Sequence variants of a minibinder for an Actinoplanes anti-sigma factor antagonist

The target is an anti-sigma factor antagonist from Actinoplanes.

Target sequence: MDQTALIDVELDRGHLPAALVVRISGELDFGTTPKVLSVIEGEPPAGSSMIVDLSEVGFCDSSALGVLILVQQATETVGGRTFLAGAQRQVSSALRVTSLDQLFVMCADVDAALHEIRTA

Starting binder sequence: SRLREALSRHRRRVARASKGDEERLERYFALAASAFENVPPDLEEEAEELVERWGDRIEERIRRLRR

This is the structural model for those sequences.
């Protein structure tokens, strides 16, 4: 079942080399996560942090959490940090219940994440 | 535990819906499942409810996509 039309993923490279911004809109679940992984394969570049903009994501499931963990692992491998920007209530609740929020820097929006990167 | 049983049920639902991607699915689920092993006892019921909602939502989306 191909559900990739239910999600949009955009890469914003305008803040490299400090950070790659990944903007996701729609529902992040078992049917849409393949598109996200395809878009971000090989990212981020060495030394860059990742900012995942979740402000337009209203739902995530276990596959979504798995994707976020993979992103964190890839980013840590290249020396960056992973920021989650704009997580809505359902998404932030899932992260808190699982303690996965401790793997990420939770920020209100992309600008807050960029500020955190500049002051580190 | 009830949480582990809910996660196993959810994994099987996702596996059936994602046929052809079994290896990738197993990797994602294993990573997420390890995080659920660290759920504080006080939050286990909330975690179980979350997993059940995930399962229900996936079943509903599958029904809607099978026109």
């Amino acid at each position: 079942m191909d559900q990739t039309a239910l999600i949009d993923v955009e890469l914003d490279r305008g803040h490299l080399p400090a950070a790659l911004v990944v903007r996701i809109s729609g529902e992040l679940d078992f049917g849409t996560t393949p598109k996200v992984l395809s878009v971000i394969e090989g990212e981020p570049p060495a030394g860059s942090s990742m900012i995942v903009d979740l402000s337009e994501v209203g739902f995530c499931d276990s596959s979504a959490l798995g994707v976020l963990i993979l992103v964190q692992q890839a980013t840590e491998t290249v020396g960056g940090r992973t920021f989650l920007a704009g997580a809505q209530r359902q998404v932030s609740s899932a992260l808190r219940v699982t303690s996965l929020d401790q793997l990420f820097v939770m920020c209100a929006d992309v600008d807050a994440a960029l500020h955190e990167i500049r002051t580190a | 535990s009830r949480l582990r049983e809910a996660l196993s049920r959810h994994r099987r639902r996702v596996a059936r819906a994602s046929k052809g991607d079994e290896e990738r699915l197993e990797r994602y689920f294993a990573l997420a499942a390890s995080a659920f092993e660290n759920v504080p006892p006080d939050l286990e019921e909330e975690a179980e409810e979350l997993v059940e909602r995930w399962g229900d939502r996936i079943e509903e989306r599958i029904r809607r996509l099978r026109r």

All structures are models, and all effects on binding are computed estimates that have not been tested by experiment.

The starting binder, which cannot be placed reliably on the target, is the first template. R24E reverses a charge in its second helix, where no contacts can yet be assigned. Against the template, this variant is predicted to bind about the same. Its placement is just as uncertain.

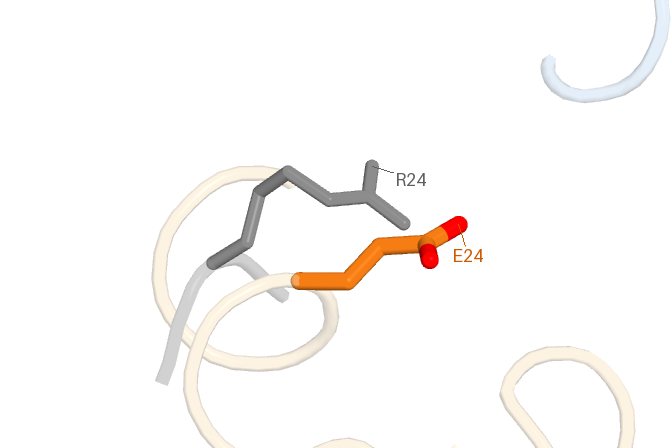
R24E, with the old binder overlaid on the new pose and no target residue near enough to draw; close-ups show old side chains in gray, new ones in orange and target residues in blue. Here and below, any dashes link polar atoms that lie close in one sampled model; some don't hold up in repeat predictions, and the text doesn't count them.

N38L makes a polar residue hydrophobic in the binder loop after the second helix, again without known partners. The short version is that binding likely does not change. The variant still finds no well-defined position.

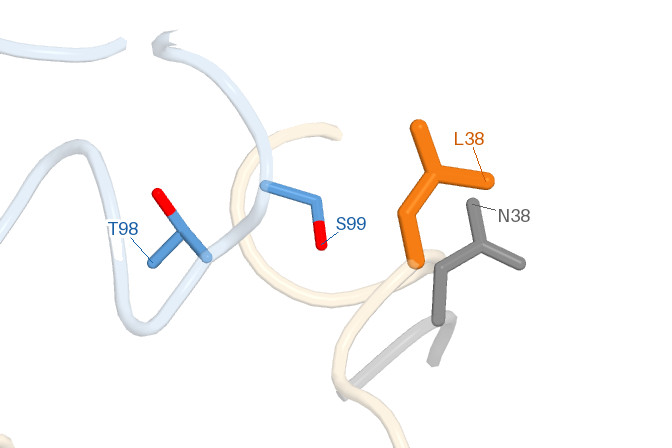
N38L with target T98 and S99.

A47S adds a hydroxyl in the binder's third helix, at an alanine with no assignable contacts. With this swap, predicted affinity roughly holds. S47 grazes target V97, apparently too lightly to matter, and the template is unchanged.

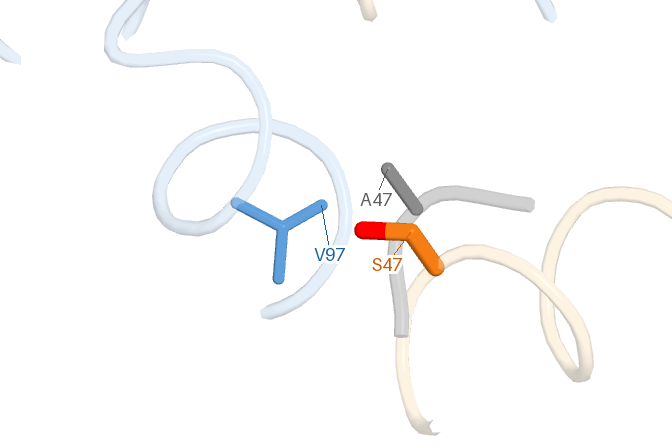
A47S with target V97.

D21L replaces an acid in the loop before the binder's second helix, also without known partners. In summary, it is a predicted improvement, and the variant becomes the template. The binder now has a defined position, but L21 makes no persistent contact with the target. The effect may be indirect, perhaps through the shape of the loop.

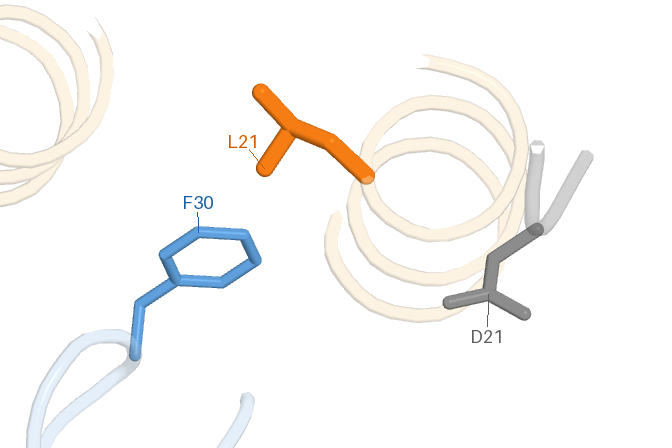
D21L near target F30, with the old binder overlaid on the new pose.

Y28I and E46Q come together. Binder Y28, in the second helix, lies against target F30, D61 and S62 and hydrogen-bonds to S62 through its backbone. E46, in the third, hydrogen-bonds to target S93, forms a salt bridge with R96 and touches V97. Compared with the template, the variant is predicted to bind more weakly. It can no longer be placed reliably, which could reflect loss of the ring, the charge or both.

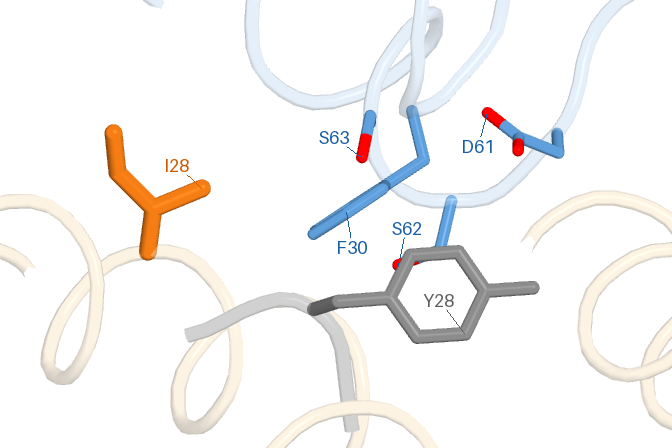
Y28I with target F30, D61, S62 and S63, the variant overlaid on the earlier pose.

E46Y and L50Y put two aromatic rings on the binder's third helix. One replaces the partner of target S93 and R96, and the other a leucine resting on A94 and V97. In short, binding is likely much worse. The binding mode becomes uncertain, plausibly because the salt bridge is gone or the rings crowd the target helix.

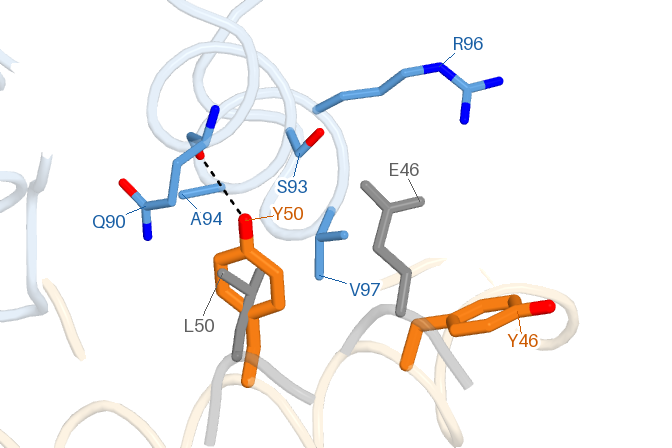
E46Y and L50Y with target Q90, S93, A94, R96 and V97.

L21V shortens the binder's loop leucine, which has no lasting target contact. As a result, predicted affinity decreases. The defined placement is lost. Contacts do not explain this, but since leucine outperforms both valine and aspartate, merely removing the charge seems insufficient.

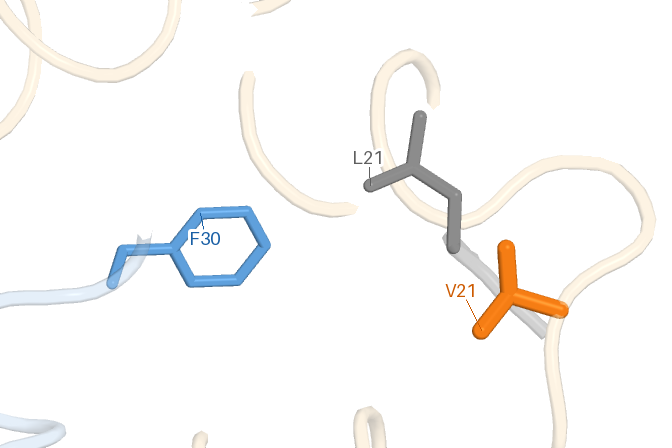
L21V near target F30, the variant overlaid on the earlier pose.

L43E puts an acid early in the binder's third helix, where leucine leans on target V97. The swap amounts to a predicted setback. No dependable binding mode remains, suggesting that this template relies on the nonpolar contact with V97.

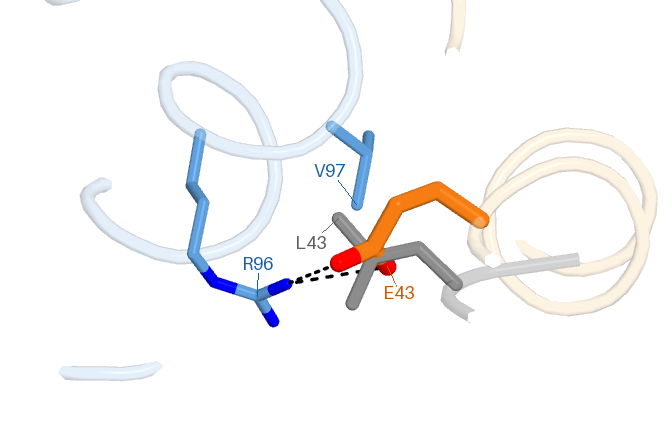
L43E with target R96 and V97.

P40L replaces a proline in the loop before the binder's third helix, where it just brushes target V97. Relative to the template, the variant is predicted to bind far more weakly. Its position is unresolved. So light a contact hardly explains the loss, and proline's rigidity may instead help set the turn between helices.

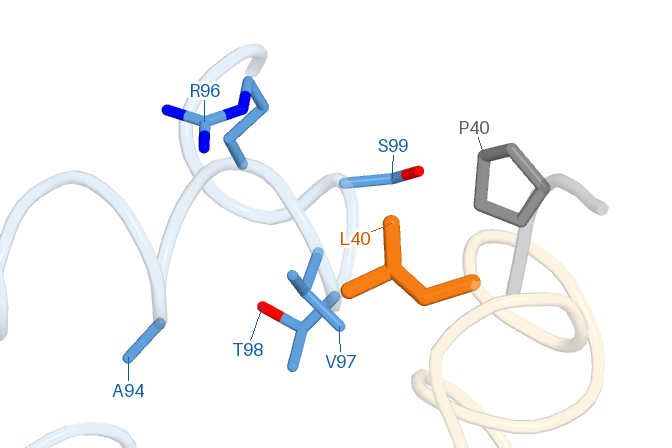
P40L with target A94, R96, V97, T98 and S99, the variant overlaid on the earlier pose.

A35L and L50I alter the binder's second and third helices, where A35 touches target T98 and L50 meets A94 and V97. The short version is likely better binding, and both swaps enter the template. L35 reaches target L65 and L100 as well as T98, while I50 adds S93 to its partners. Fuller coverage of a hydrophobic patch is a plausible cause, though neither swap is tested alone.

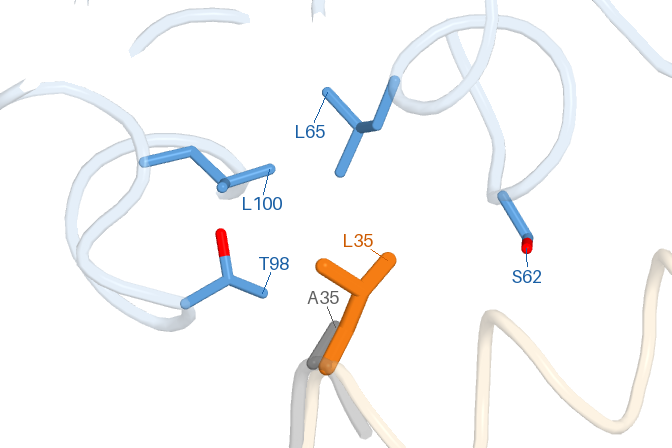
A35L with target S62, L65, T98 and L100.

L35Q is paired with R53W. Binder L35 sits among target L65, T98 and L100, while R53, in the third helix, only skims F59 and Q90. With these swaps, predicted affinity falls. Q35 hydrogen-bonds to the target's S62 backbone and keeps L65 but leaves T98 and L100, and W53 settles against F59 and Q90. Binder R24 also loses target P34, and binder R57 its salt bridge to D29. The new contacts may not repay these losses.

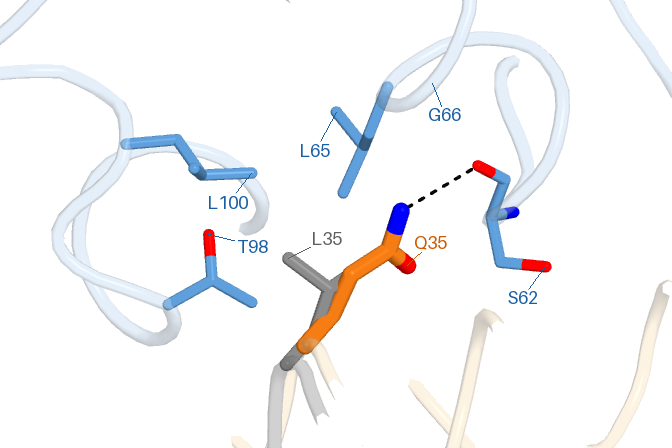
L35Q with target S62, L65, G66, T98 and L100.

R24Y replaces a binder arginine that now hydrogen-bonds to the backbone of target F30 and lies along F30 and P34. Overall, this is a predicted setback. Y24 keeps both interactions with F30 but trades P34 for M1, and binder I62 gains F30. The salt bridge from binder R57 to target D29 disappears, so the ring may subtly shift the fit around this loop.

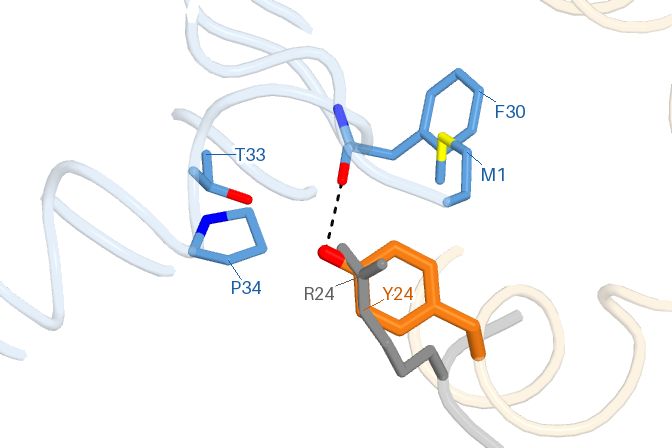
R24Y with target M1, F30, T33 and P34.

L31I and I50M exchange hydrophobic residues in the binder. L31, in the second helix, contacts target S62, and I50 contacts S93, A94 and V97. Variant and template are predicted to bind about equally, so the template stays. I31 adds target G66, M50 gives up S93, and binder L43 loses V97. These small gains and losses may cancel.

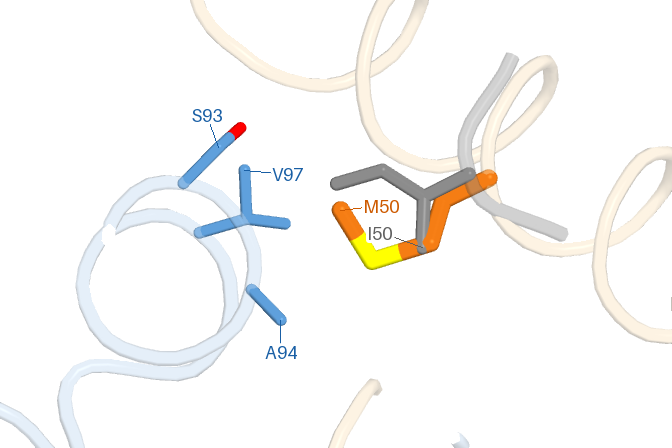
I50M with target S93, A94 and V97.

Y28H accompanies R61K. Binder Y28 spans target F30, D61 and S62, while R61, in the third helix, forms salt bridges with E27 and D29 and touches Q3. In brief, binding is likely far worse. K61 keeps both bridges but loses Q3, and H28 gains a hydrogen bond to S62 but leaves F30. Binder L21 picks up target M1, while R24 loses its F30 hydrogen bond and P34 contact and R57 its D29 bridge. A looser hold on the F30 loop may be responsible, though the swaps cannot be separated.

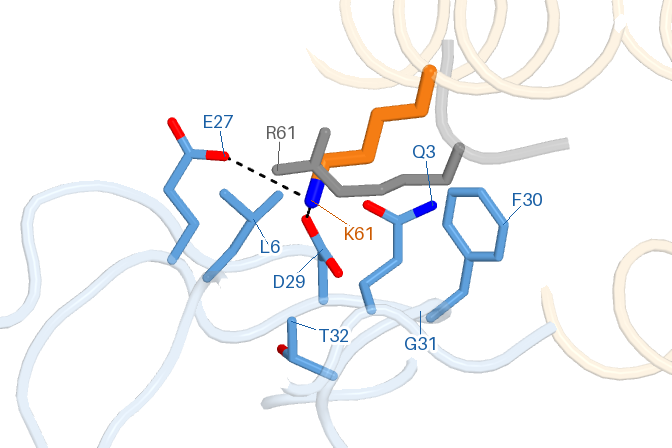
R61K with target Q3, L6, E27, D29, F30, G31 and T32.

L31S and L43V shrink the binder leucines that meet target S62 and V97, respectively. As a result, modeled affinity drops. V43 still reaches V97, but S31 scarcely meets S62. The R24 contact with target P34 and the R57 bridge to target D29 also vanish. Smaller side chains may support the interface less well.

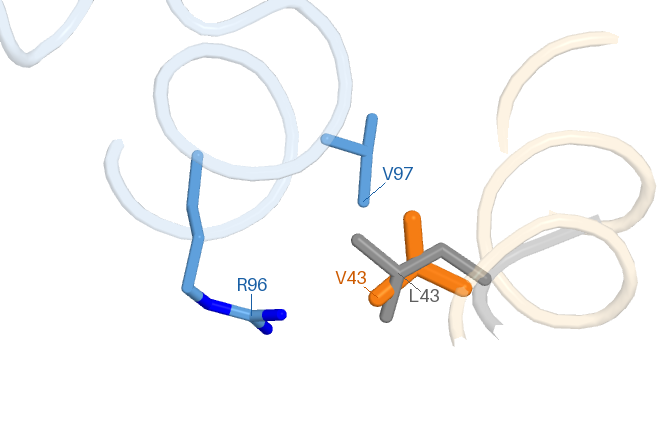
L43V with target R96 and V97.

L25V trims a residue in the binder's second helix that rests against target F30. In sum, it is a large predicted improvement and joins the template. V25 keeps F30, binder I62 now meets that ring too, and binder Y28 gains a hydrogen bond to target D61. The shorter side chain may let F30 sit more snugly between the two helices.

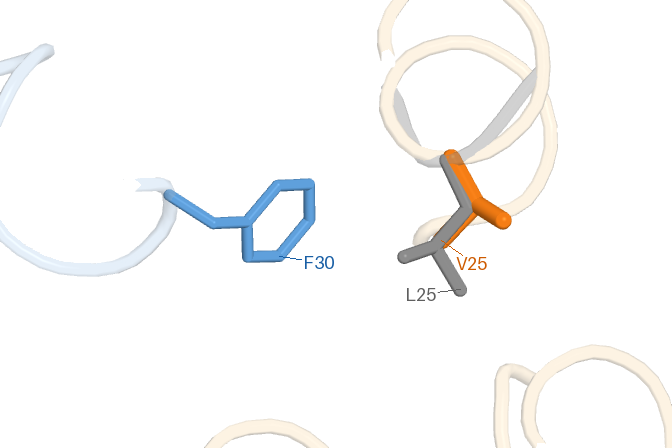
L25V with target F30.

R53Q and I58L both fall in the binder's third helix, where R53 lies against target F59 and I58 against F30. The variant is predicted to bind more tightly than the template and replaces it. Q53 exchanges F59 for a hydrogen bond to target Q90, and L58 stays on F30. Target V97 gains binder A47 but loses F36 and V39. The new hydrogen bond or a better fit at F30 could account for the gain.

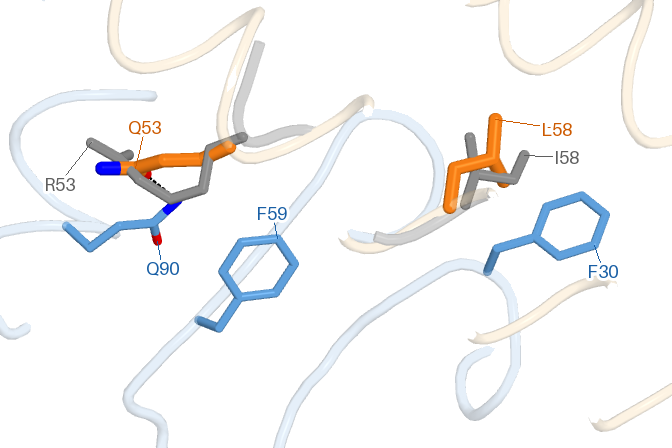
R53Q and I58L with target F30, F59 and Q90.

L43E returns, now with R61Y. Binder L43 contacts target R96 and V97, and R61 pairs with E27 and D29. The short version is likely little change, and the template is retained. E43 forms a salt bridge with R96 and still touches V97, while Y61 abandons the acids for F30 and G31. Binder Q53 gains target F59, but I50 loses A94, and I62 and L65 lose F30. The new bridge may offset these losses, and the earlier cost of L43E may depend on context.

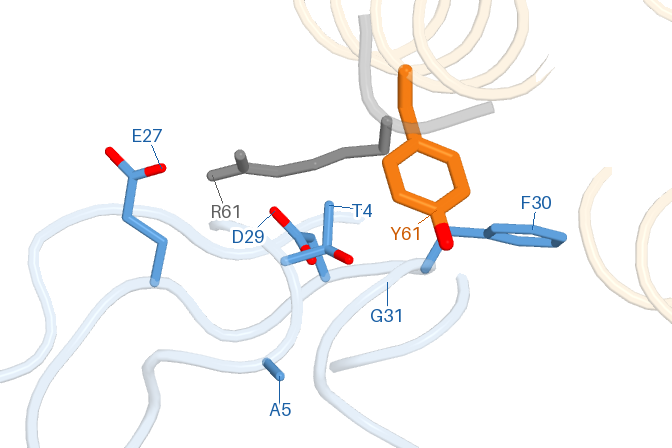
R61Y with target T4, A5, E27, D29, F30 and G31.

R61Y is next combined with A32V. Binder R61 bridges to target E27 and D29, and A32, in the second helix, hydrogen-bonds to S62 through its backbone. With this pair, predicted affinity falls sharply. V32 loses the hydrogen bond and only grazes S62. Y61 again moves to F30 and G31, binder Q53 gains F59, and binder I62 and L65 leave F30. Valine may be too bulky for this close approach, although the lost salt bridges, here without E43 to compensate, may also contribute.

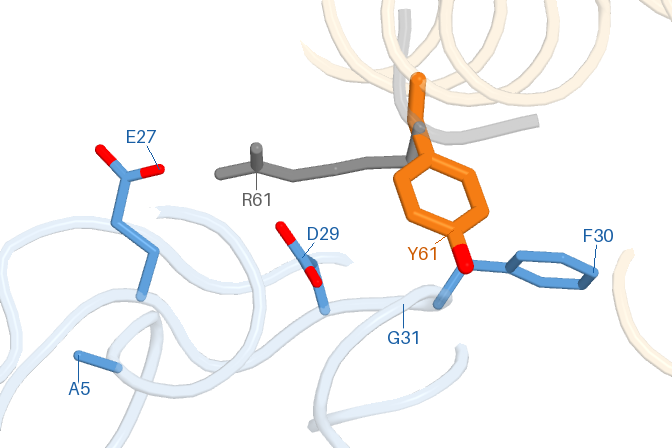
R61Y with target A5, E27, D29, F30 and G31.

The best design carries D21L, L25V, A35L, L50I, R53Q and I58L. It has a well-defined modeled interface and is predicted to bind far better than the starting binder.

Final binder sequence: SRLREALSRHRRRVARASKGLEERVERYFALAASLFENVPPDLEEEAEEIVEQWGDRLEERIRRLRR

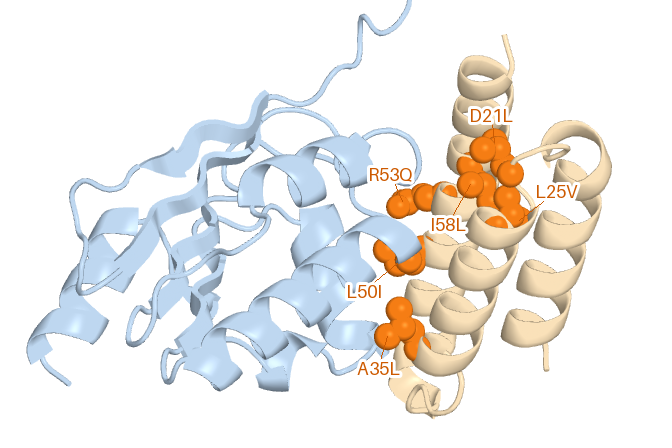
The final complex, with the target in pale blue, the binder in pale orange and side chains that differ from the start as orange spheres.

The predictions favor a binder that surrounds target F30 with nonpolar surface from V25, Y28, L58, I62 and L65, while R24 hydrogen-bonds to its backbone. Valine is preferred to leucine at binder position 25. Beside this cluster, binder R57 and R61 supply positive charge for target E27, and R61 also for D29. Binder W54, never varied, covers target F59 through S62 and L65, and a small residue at binder position 32 appears to permit a backbone hydrogen bond to S62.

Around target V97, the models favor aliphatic side chains: binder L35 against L65, T98 and L100, L43 and A47 against V97, and I50 against A94. Polar partners line the edge, with binder E46 meeting target S93 and R96 and Q53 meeting Q90. The binder's loops are best left with L21 and P40, despite their scant contact. The predictions disfavor tyrosine at binder position 24 and, with less certainty because the swaps come in pairs, replacing Y28 or E46, enlarging A32, making position 31 or 35 polar, or placing a bulky ring at position 50.